A small helical binder against a thioesterase from Synergistota

The surface covered by this binder was a patch of beta strands and an adjoining loop on a thioesterase superfamily protein from Synergistota. No experiments were involved, so every structure and binding effect described here was a computational prediction.

The target sequence was: MLNIGEFLSPGIFSDVKLTVKEEDTVGNFSPRLEQLLSTAACVKAFIKAATEATDHHLPDGHLTVGRSISIDHEAPSYLGTTVTFRAKLTRIEGNKLFYELSAWDHQGIIATGTHVRAVVKWEILMNKARERAFSEERGV

The 67-residue starting minibinder was: SSSFEEILAKARRLFAEIRREYPDGEEAEEAIAEAFEELMDEFPGEDPSTVNRAFRAALEEYREERQ

Computed backbone of the complex, before any changes:
Amino acid sequence: MLNIGEFLSPGIFSDVKLTVKEEDTVGNFSPRLEQLLSTAACVKAFIKAATEATDHHLPDGHLTVGRSISIDHEAPSYLGTTVTFRAKLTRIEGNKLFYELSAWDHQGIIATGTHVRAVVKWEILMNKARERAFSEERGV
Amino acid sequence: SSSFEEILAKARRLFAEIRREYPDGEEAEEAIAEAFEELMDEFPGEDPSTVNRAFRAALEEYREERQ
Repeated sequence: MLNIGEFLSPGIFSDVKLTVKEEDTVGNFSPRLEQLLSTAACVKAFIKAATEATDHHLPDGHLTVGRSISIDHEAPSYLGTTVTFRAKLTRIEGNKLFYELSAWDHQGIIATGTHVRAVVKWEILMNKARERAFSEERGV
Repeated sequence: SSSFEEILAKARRLFAEIRREYPDGEEAEEAIAEAFEELMDEFPGEDPSTVNRAFRAALEEYREERQ
């Protein structure tokens, strides 16, 4: 097993800035919310911040995959607002990376949350995915 | 004194700098968002909600002074 503590330290983080555009609002499935930043866009931005914070430190052939994400919306963000999304690595447990999520604009916090990613070998992950997809045990 | 008071004092200093750089208040939004970022960086062990409360208190003062 890879010793992840040799490559990553709790406290590292990355920020992603997003100016809310129409494409960032289309994840809302209610016409009355079409001018507001979507939960889906927040998830995308937080995942980008998390992977940018950690993945480039990992040795070749290793990367992270998402395990869970939780977001609490504190305030809405209107079309054209610039939002900063931060993911900070706070804990490493085995191959799991635990992130604290925060997002803010010029009015303060708009969202907080948590995220868990697992460090994996690309080849092993892909072999398992192919096995699930093409196993005879799934076919009848 | 509490961590809230320390964060508030720092936030007030940041807004004083913004007032000097943007004396008419126009186009200050990015600088204000960067002030929040600086607070998060300087108080990394603090609950983000505490940082947010202090930031918003200082922001209210800043906005009232410009009226």

The target's strands presented Trp104 near the charged Asp15, Lys17, Arg86 and Lys88, and its loop ran through His106, Gln107, Gly108 and Ile109. The binder faced them with its second and third helices. Each step mutated the incumbent, the best binder so far, and was compared with it.

The first step combined Glu29Ser, Glu34Tyr and Asp41Trp in helix two with Arg56Ile in helix three. Glu29 had rested on target His106, Glu34 had grazed Lys17, Asp41 had formed a salt bridge with Arg86, and Arg56 had hydrogen-bonded to the Gln107 backbone. Predicted binding was far weaker. The variant could not be placed reliably, perhaps because two polar anchors had become hydrophobic.

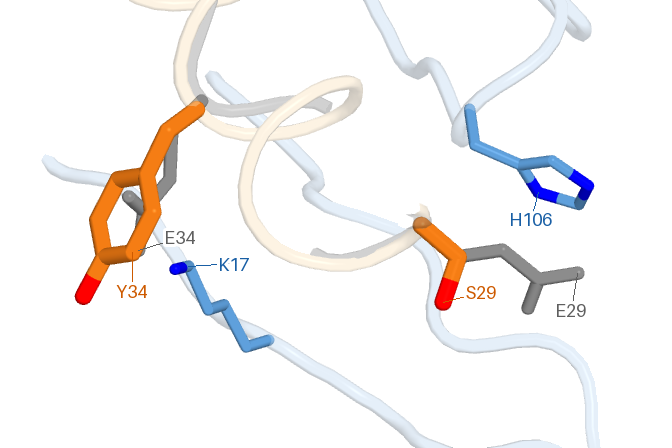
Glu34Tyr and Glu29Ser are overlaid on the earlier pose near target Lys17 and His106, with old side chains gray, new ones orange and target residues blue. The close-ups each come from a single predicted structure, whose polar contacts are dashed; the text follows the consensus of the predictions, so the two can differ.

Step two introduced Asp47Lys, Asn52Asp, Ala57Val and Arg63Glu. Loop residue Asp47 and helix-three Ala57 had no lasting contacts, whereas Asn52 lay against target Ile109 and bonded to its backbone, and Arg63 bonded to Gln107. This design ranked much lower, with an uncertain pose. Carboxylates normally cannot donate hydrogen bonds, which may have mattered at 52 and 63.

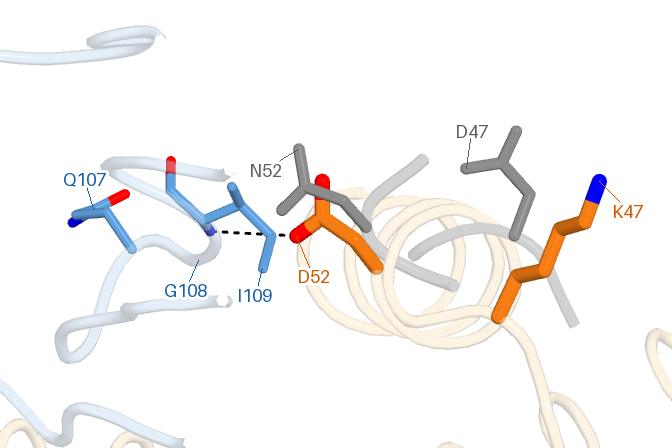
Asn52Asp and Asp47Lys are shown with target Gln107, Gly108 and Ile109.

Step three paired Phe36Leu with Asp41Glu, the partner of target Arg86. From helix two, Phe36 had covered target Trp104, Gly108 and Ile109. Predicted affinity decreased sharply, and no dependable complex emerged. Leucine may have filled that space poorly, although the longer acid could also have contributed.

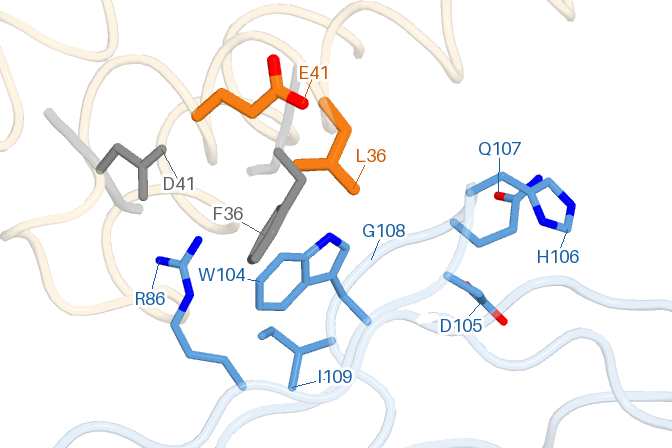
Phe36Leu and Asp41Glu appear with target Arg86 and Trp104 through Ile109.

Step four took Asp41Glu with Glu34Met, altering the bridge to target Arg86 and the faint contact with Lys17. The pair was predicted to impair binding, and the pose was unresolved. Keeping a negative charge at 41 was apparently no guarantee, though methionine's share was unknown.

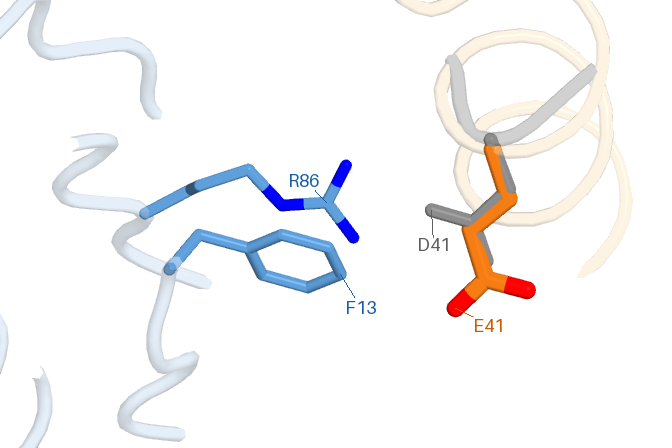
Asp41Glu is shown beside target Phe13 and Arg86.

In step five, Asp41Tyr alone replaced the partner of target Arg86. It was expected to reduce affinity greatly. No trustworthy pose remained, suggesting that a bulky ring was a poor substitute for a short polar group here.

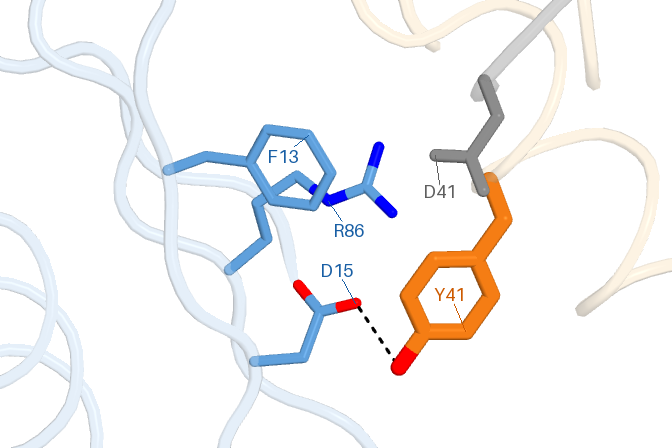
Asp41Tyr is shown with target Phe13, Asp15 and Arg86.

Step six made only Arg56Gln, at the residue bonded to the backbone of target Gln107. The variant ranked lower, and its placement was doubtful. Glutamine can also donate hydrogen bonds, so arginine's reach or charge may have been what counted.

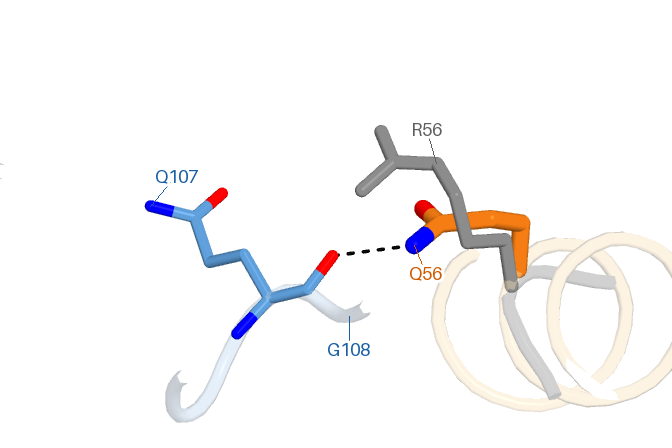
Arg56Gln appears beside target Gln107 and Gly108.

Step seven brought Glu30Arg, Phe36Tyr, Glu37Lys and Asn52Phe. On helix two, Glu30 had no regular partner, and Glu37 lay on target Trp104 near the like-charged Asp15. Phe36 and Asn52 both met target Ile109. Predicted binding weakened greatly, leaving no reliable pose. Phenylalanine could not supply asparagine's side-chain hydrogen bond, one of several possible causes.

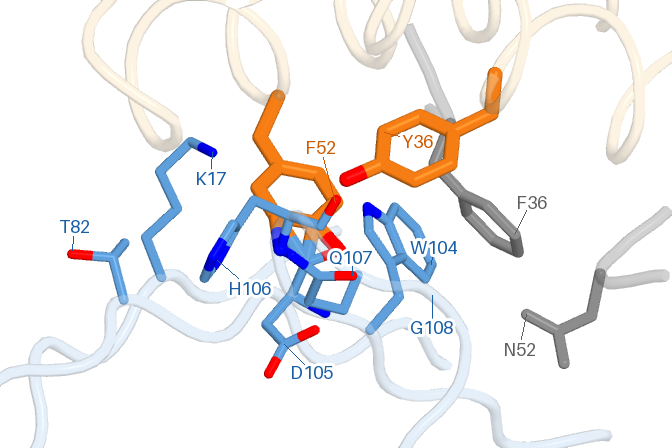
Phe36Tyr and Asn52Phe are shown with target Lys17 and Trp104 through Gly108.

Step eight was Phe55Gln, at a helix-three ring lying across target His106, Gln107 and Gly108. Predicted affinity decreased. The pose became uncertain, plausibly because a flexible amide could not cover the loop as a flat ring did.

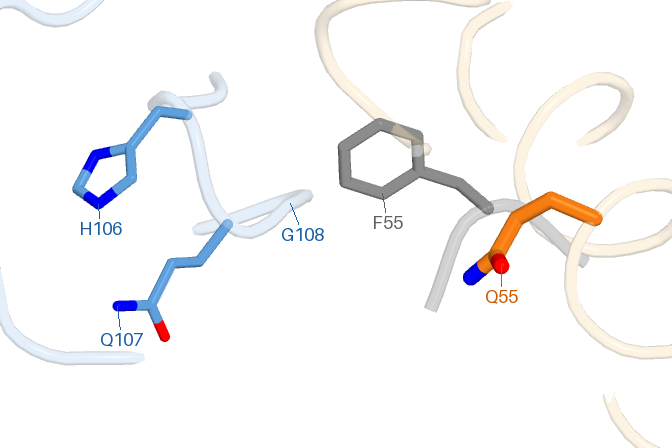
Phe55Gln is shown against target His106, Gln107 and Gly108.

Step nine was Pro48Ile, at the start of helix three, where proline only brushed target Ser102 and Ile109. This mutation was predicted to improve binding greatly, and the variant became the incumbent. Ile48 settled against Ile109, while binder Glu29 gained a hydrogen bond to target His106. The larger hydrophobic side chain probably filled space that proline had left open.

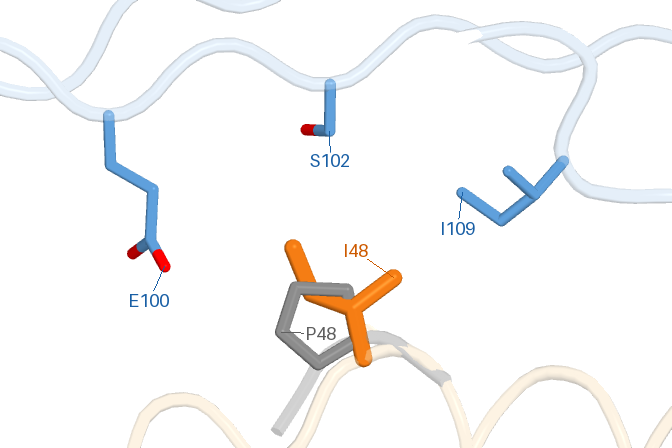
Pro48Ile is shown with target Glu100, Ser102 and Ile109.

Step ten combined Phe36Ala, Asp41Glu, Ile48Ala and Leu59Phe. Phe36 and Ile48 had both contacted target Ile109, Asp41 held Arg86, and helix-three Leu59 skimmed His106 and Gln107. The design ranked far lower and could not be positioned with confidence. The two alanines likely stripped away much of the hydrophobic contact.

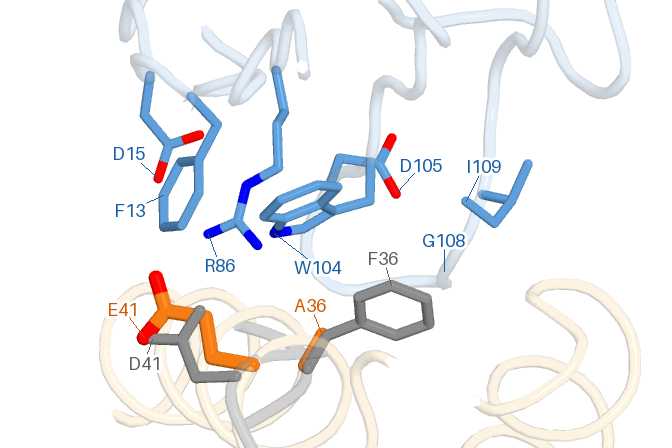
Phe36Ala and Asp41Glu are overlaid on the earlier pose near target Arg86, Trp104, Gly108 and Ile109.

Step eleven joined Glu37Ala and Asp41Asn. Glu37, still on target Trp104 and near Asp15, by then also bridged to Lys17, while Asp41 bridged to Arg86. The pair was expected to enhance affinity and was carried forward. Ala37 kept the Trp104 contact, Asn41 hydrogen-bonded to Arg86, and binder Glu34 formed a salt bridge with Lys17. Less repulsion from Asp15 may have helped, but neither mutation was tested alone.

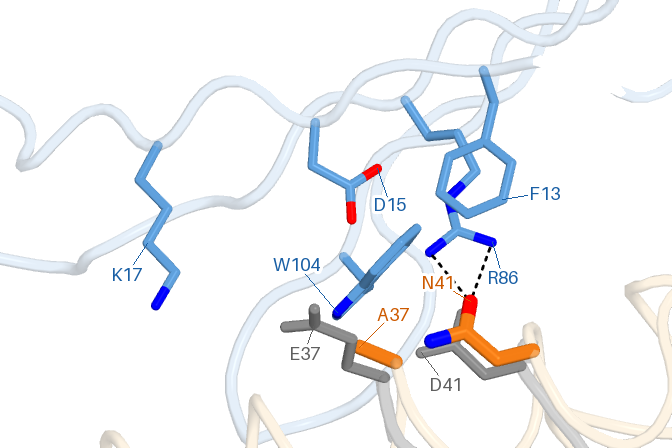
Glu37Ala and Asp41Asn appear with target Asp15, Lys17, Arg86 and Trp104.

Step twelve made Phe36Glu, Asn41Gln, Asn52Tyr and Arg56Asn, changing the ring on target Trp104 and the hydrogen-bond partners of Arg86, Ile109 and Gln107. Predicted affinity fell steeply, with no credible pose. A charge in the hydrophobic center was a likely liability, among several.

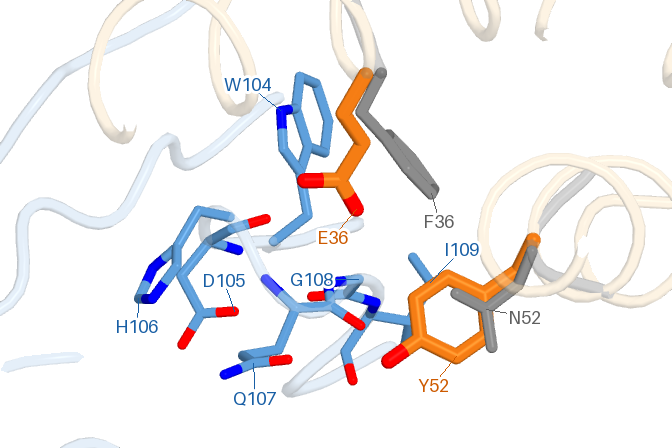
Phe36Glu and Asn52Tyr are overlaid on the earlier pose beside target Trp104 through Ile109.

Step thirteen was Ala37Phe, at the methyl group resting on target Trp104. Predicted binding was much weaker, and the placement unreliable. Since glutamate had also fitted here, the trouble was probably the width and rigidity of the ring.

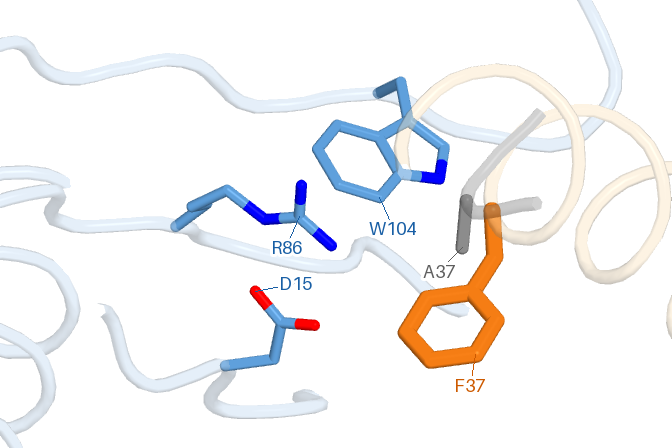
Ala37Phe is shown with target Asp15, Arg86 and Trp104.

Step fourteen paired Glu34Trp with Phe36Leu, replacing the bridge to target Lys17 and the ring over Trp104, Gly108 and Ile109. It ranked far lower. Trp34 merely grazed Lys17. Leu36 kept all three neighbors, but binder Phe55 lost touch with target His106 and Gln107, and Glu29 lost its bond to His106. The missing salt bridge, a loosened grip on the loop, or both could have been responsible.

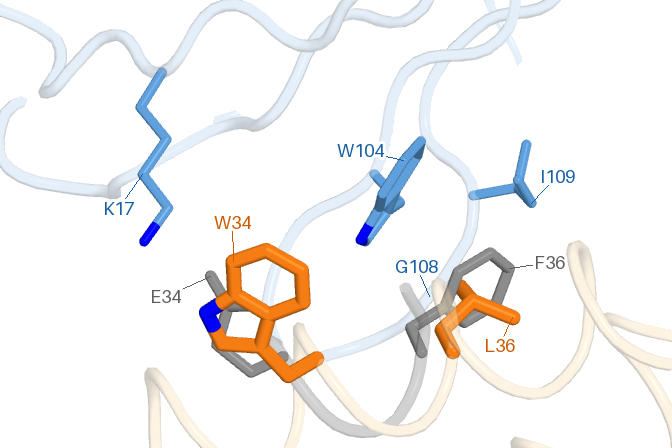
Phe36Leu and Glu34Trp appear with target Lys17, Trp104, Gly108 and Ile109.

Step fifteen combined Glu29Ser and Arg56His, at residues bonded to target His106 and the Gln107 backbone, respectively. The pair was expected to reduce affinity. Ser29 still touched His106 without the hydrogen bond, while His56 retained the backbone bond. The lost bond or the shorter side chain at 56 may have cost something, though the contacts did not settle which.

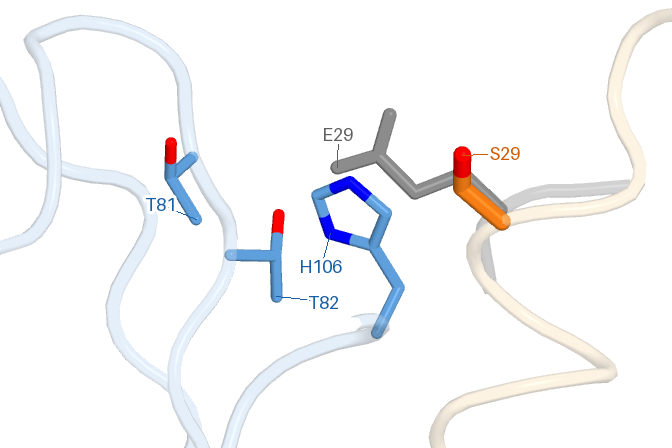
Glu29Ser is shown with target Thr81, Thr82 and His106.

Step sixteen introduced Glu30Ser, Glu34Ile, Pro44Val and Arg63Val. Both glutamates bridged to target Lys17 in the incumbent, loop residue Pro44 made a backbone hydrogen bond to Lys88, and Arg63 bonded to Gln107. These mutations were predicted to impair binding severely, and the pose was indeterminate. Removing both acidic partners of Lys17 was one plausible cause.

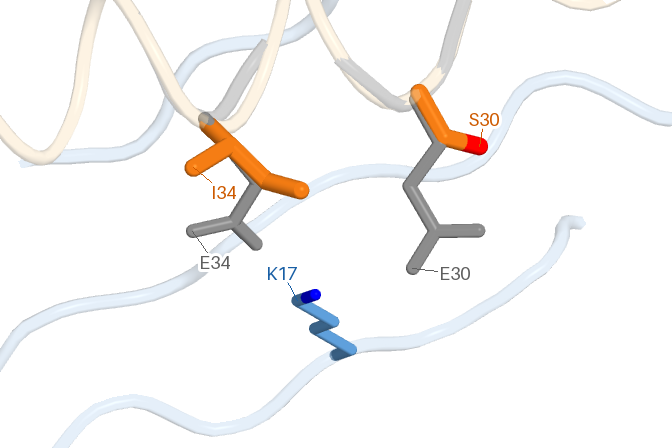
Glu30Ser and Glu34Ile are overlaid on the earlier pose near target Lys17.

Step seventeen made Glu29Phe, Glu30Lys, Ala33Glu and Phe36Tyr along helix two. Glu29 and Ala33 had touched target His106, Glu30 had paired with Lys17, and Phe36 had lain on Trp104, to which Ala33 also made a backbone hydrogen bond. Predicted affinity dropped greatly, without a convincing pose. Crowding at 33 or repulsion between binder Lys30 and target Lys17 might have contributed.

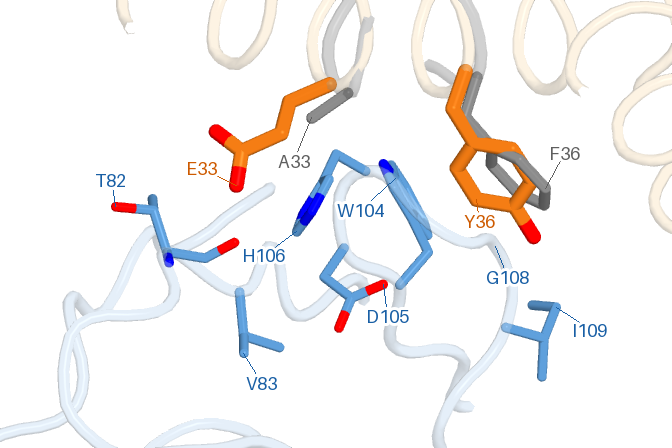
Ala33Glu and Phe36Tyr are overlaid on the earlier pose near target Trp104, His106, Gly108 and Ile109.

Step eighteen brought Glu29Arg, Ile32Ser, Ala33Ser and Phe55Tyr. All four old residues had touched target His106, Glu29 with a hydrogen bond. Predicted binding was stronger, making this the new incumbent. Tyr55 preserved the ring's loop contacts and added a hydrogen bond to the His106 backbone. Arg29 and Ser32 rested on His106, Ser33 kept the backbone bond to Trp104, and binder Leu59 closed onto target Gln107. The tyrosine hydroxyl offered an attractive explanation, but its effect was never isolated.

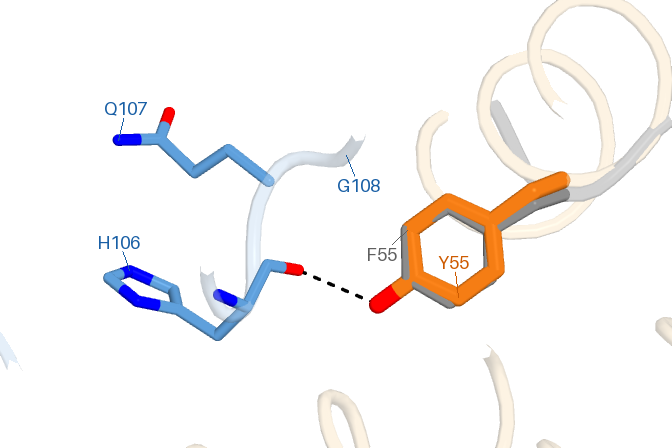
Phe55Tyr is shown against target His106, Gln107 and Gly108.

Step nineteen paired Phe36Ile with Ala37Leu, both at residues contacting target Trp104. The variant ranked much lower. Both stayed on Trp104, but Ile36 no longer reached Ile109. Binder Met40 gained contact with Trp104 and Ser33 bonded to the His106 backbone, while the bonds from binder Asn41 and Pro44 to target Arg86 and Lys88 disappeared. The branched side chains may have shifted helix two away from those anchors.

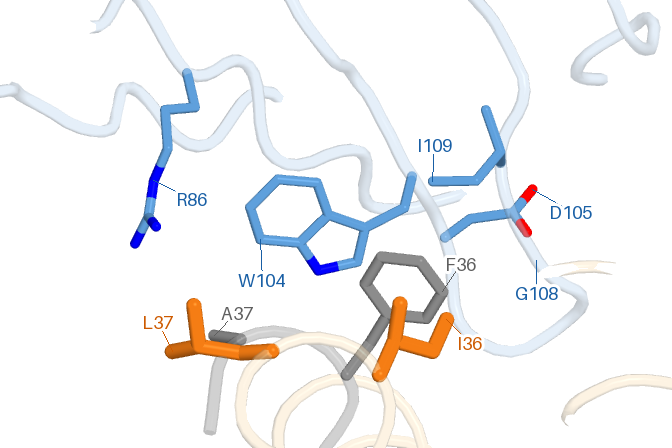
Phe36Ile and Ala37Leu appear with target Arg86, Trp104, Gly108 and Ile109.

The best design overall came from step eighteen. It carried Glu29Arg, Ile32Ser, Ala33Ser, Glu37Ala, Asp41Asn, Pro48Ile and Phe55Tyr, ranked far higher than the start, and had a confidently modelled interface.

Its sequence was: SSSFEEILAKARRLFAEIRREYPDGEEAREASSEAFAELMNEFPGEDISTVNRAYRAALEEYREERQ

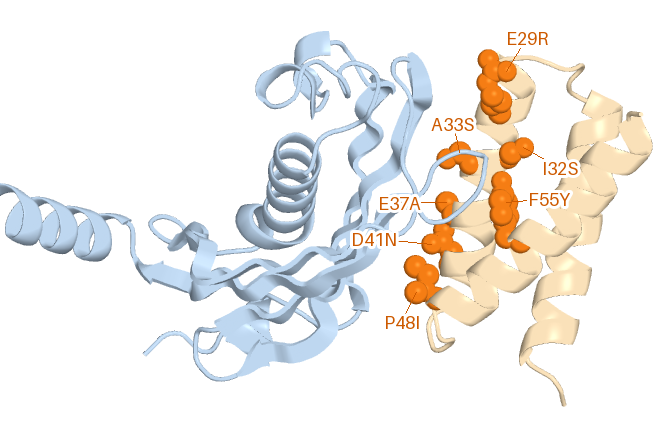
The final complex shows the target in pale blue, the binder in pale orange and side chains differing from the start as orange spheres.

The predictions favored a hydrophobic center, with binder Phe36 across target Trp104, Gly108 and Ile109, a small Ala37 beside it, and Ile48 against Ile109. Along the target loop they favored an aromatic ring at 55, tyrosine in the best design, together with hydrogen bonds from binder Asn52, Arg56 and Arg63 and a small residue at 33. At the edge they favored an acid at 34 for target Lys17, a short polar side chain at 41 for Arg86, and the backbone bond from Pro44 to Lys88.

The clearest things to avoid, by these predictions, were the aromatic rings tried at binder positions 37 and 41 and glutamine at 55 or 56, each tested alone. Every variant that replaced Phe36 or Asn52 also ranked far lower, though always with other mutations present.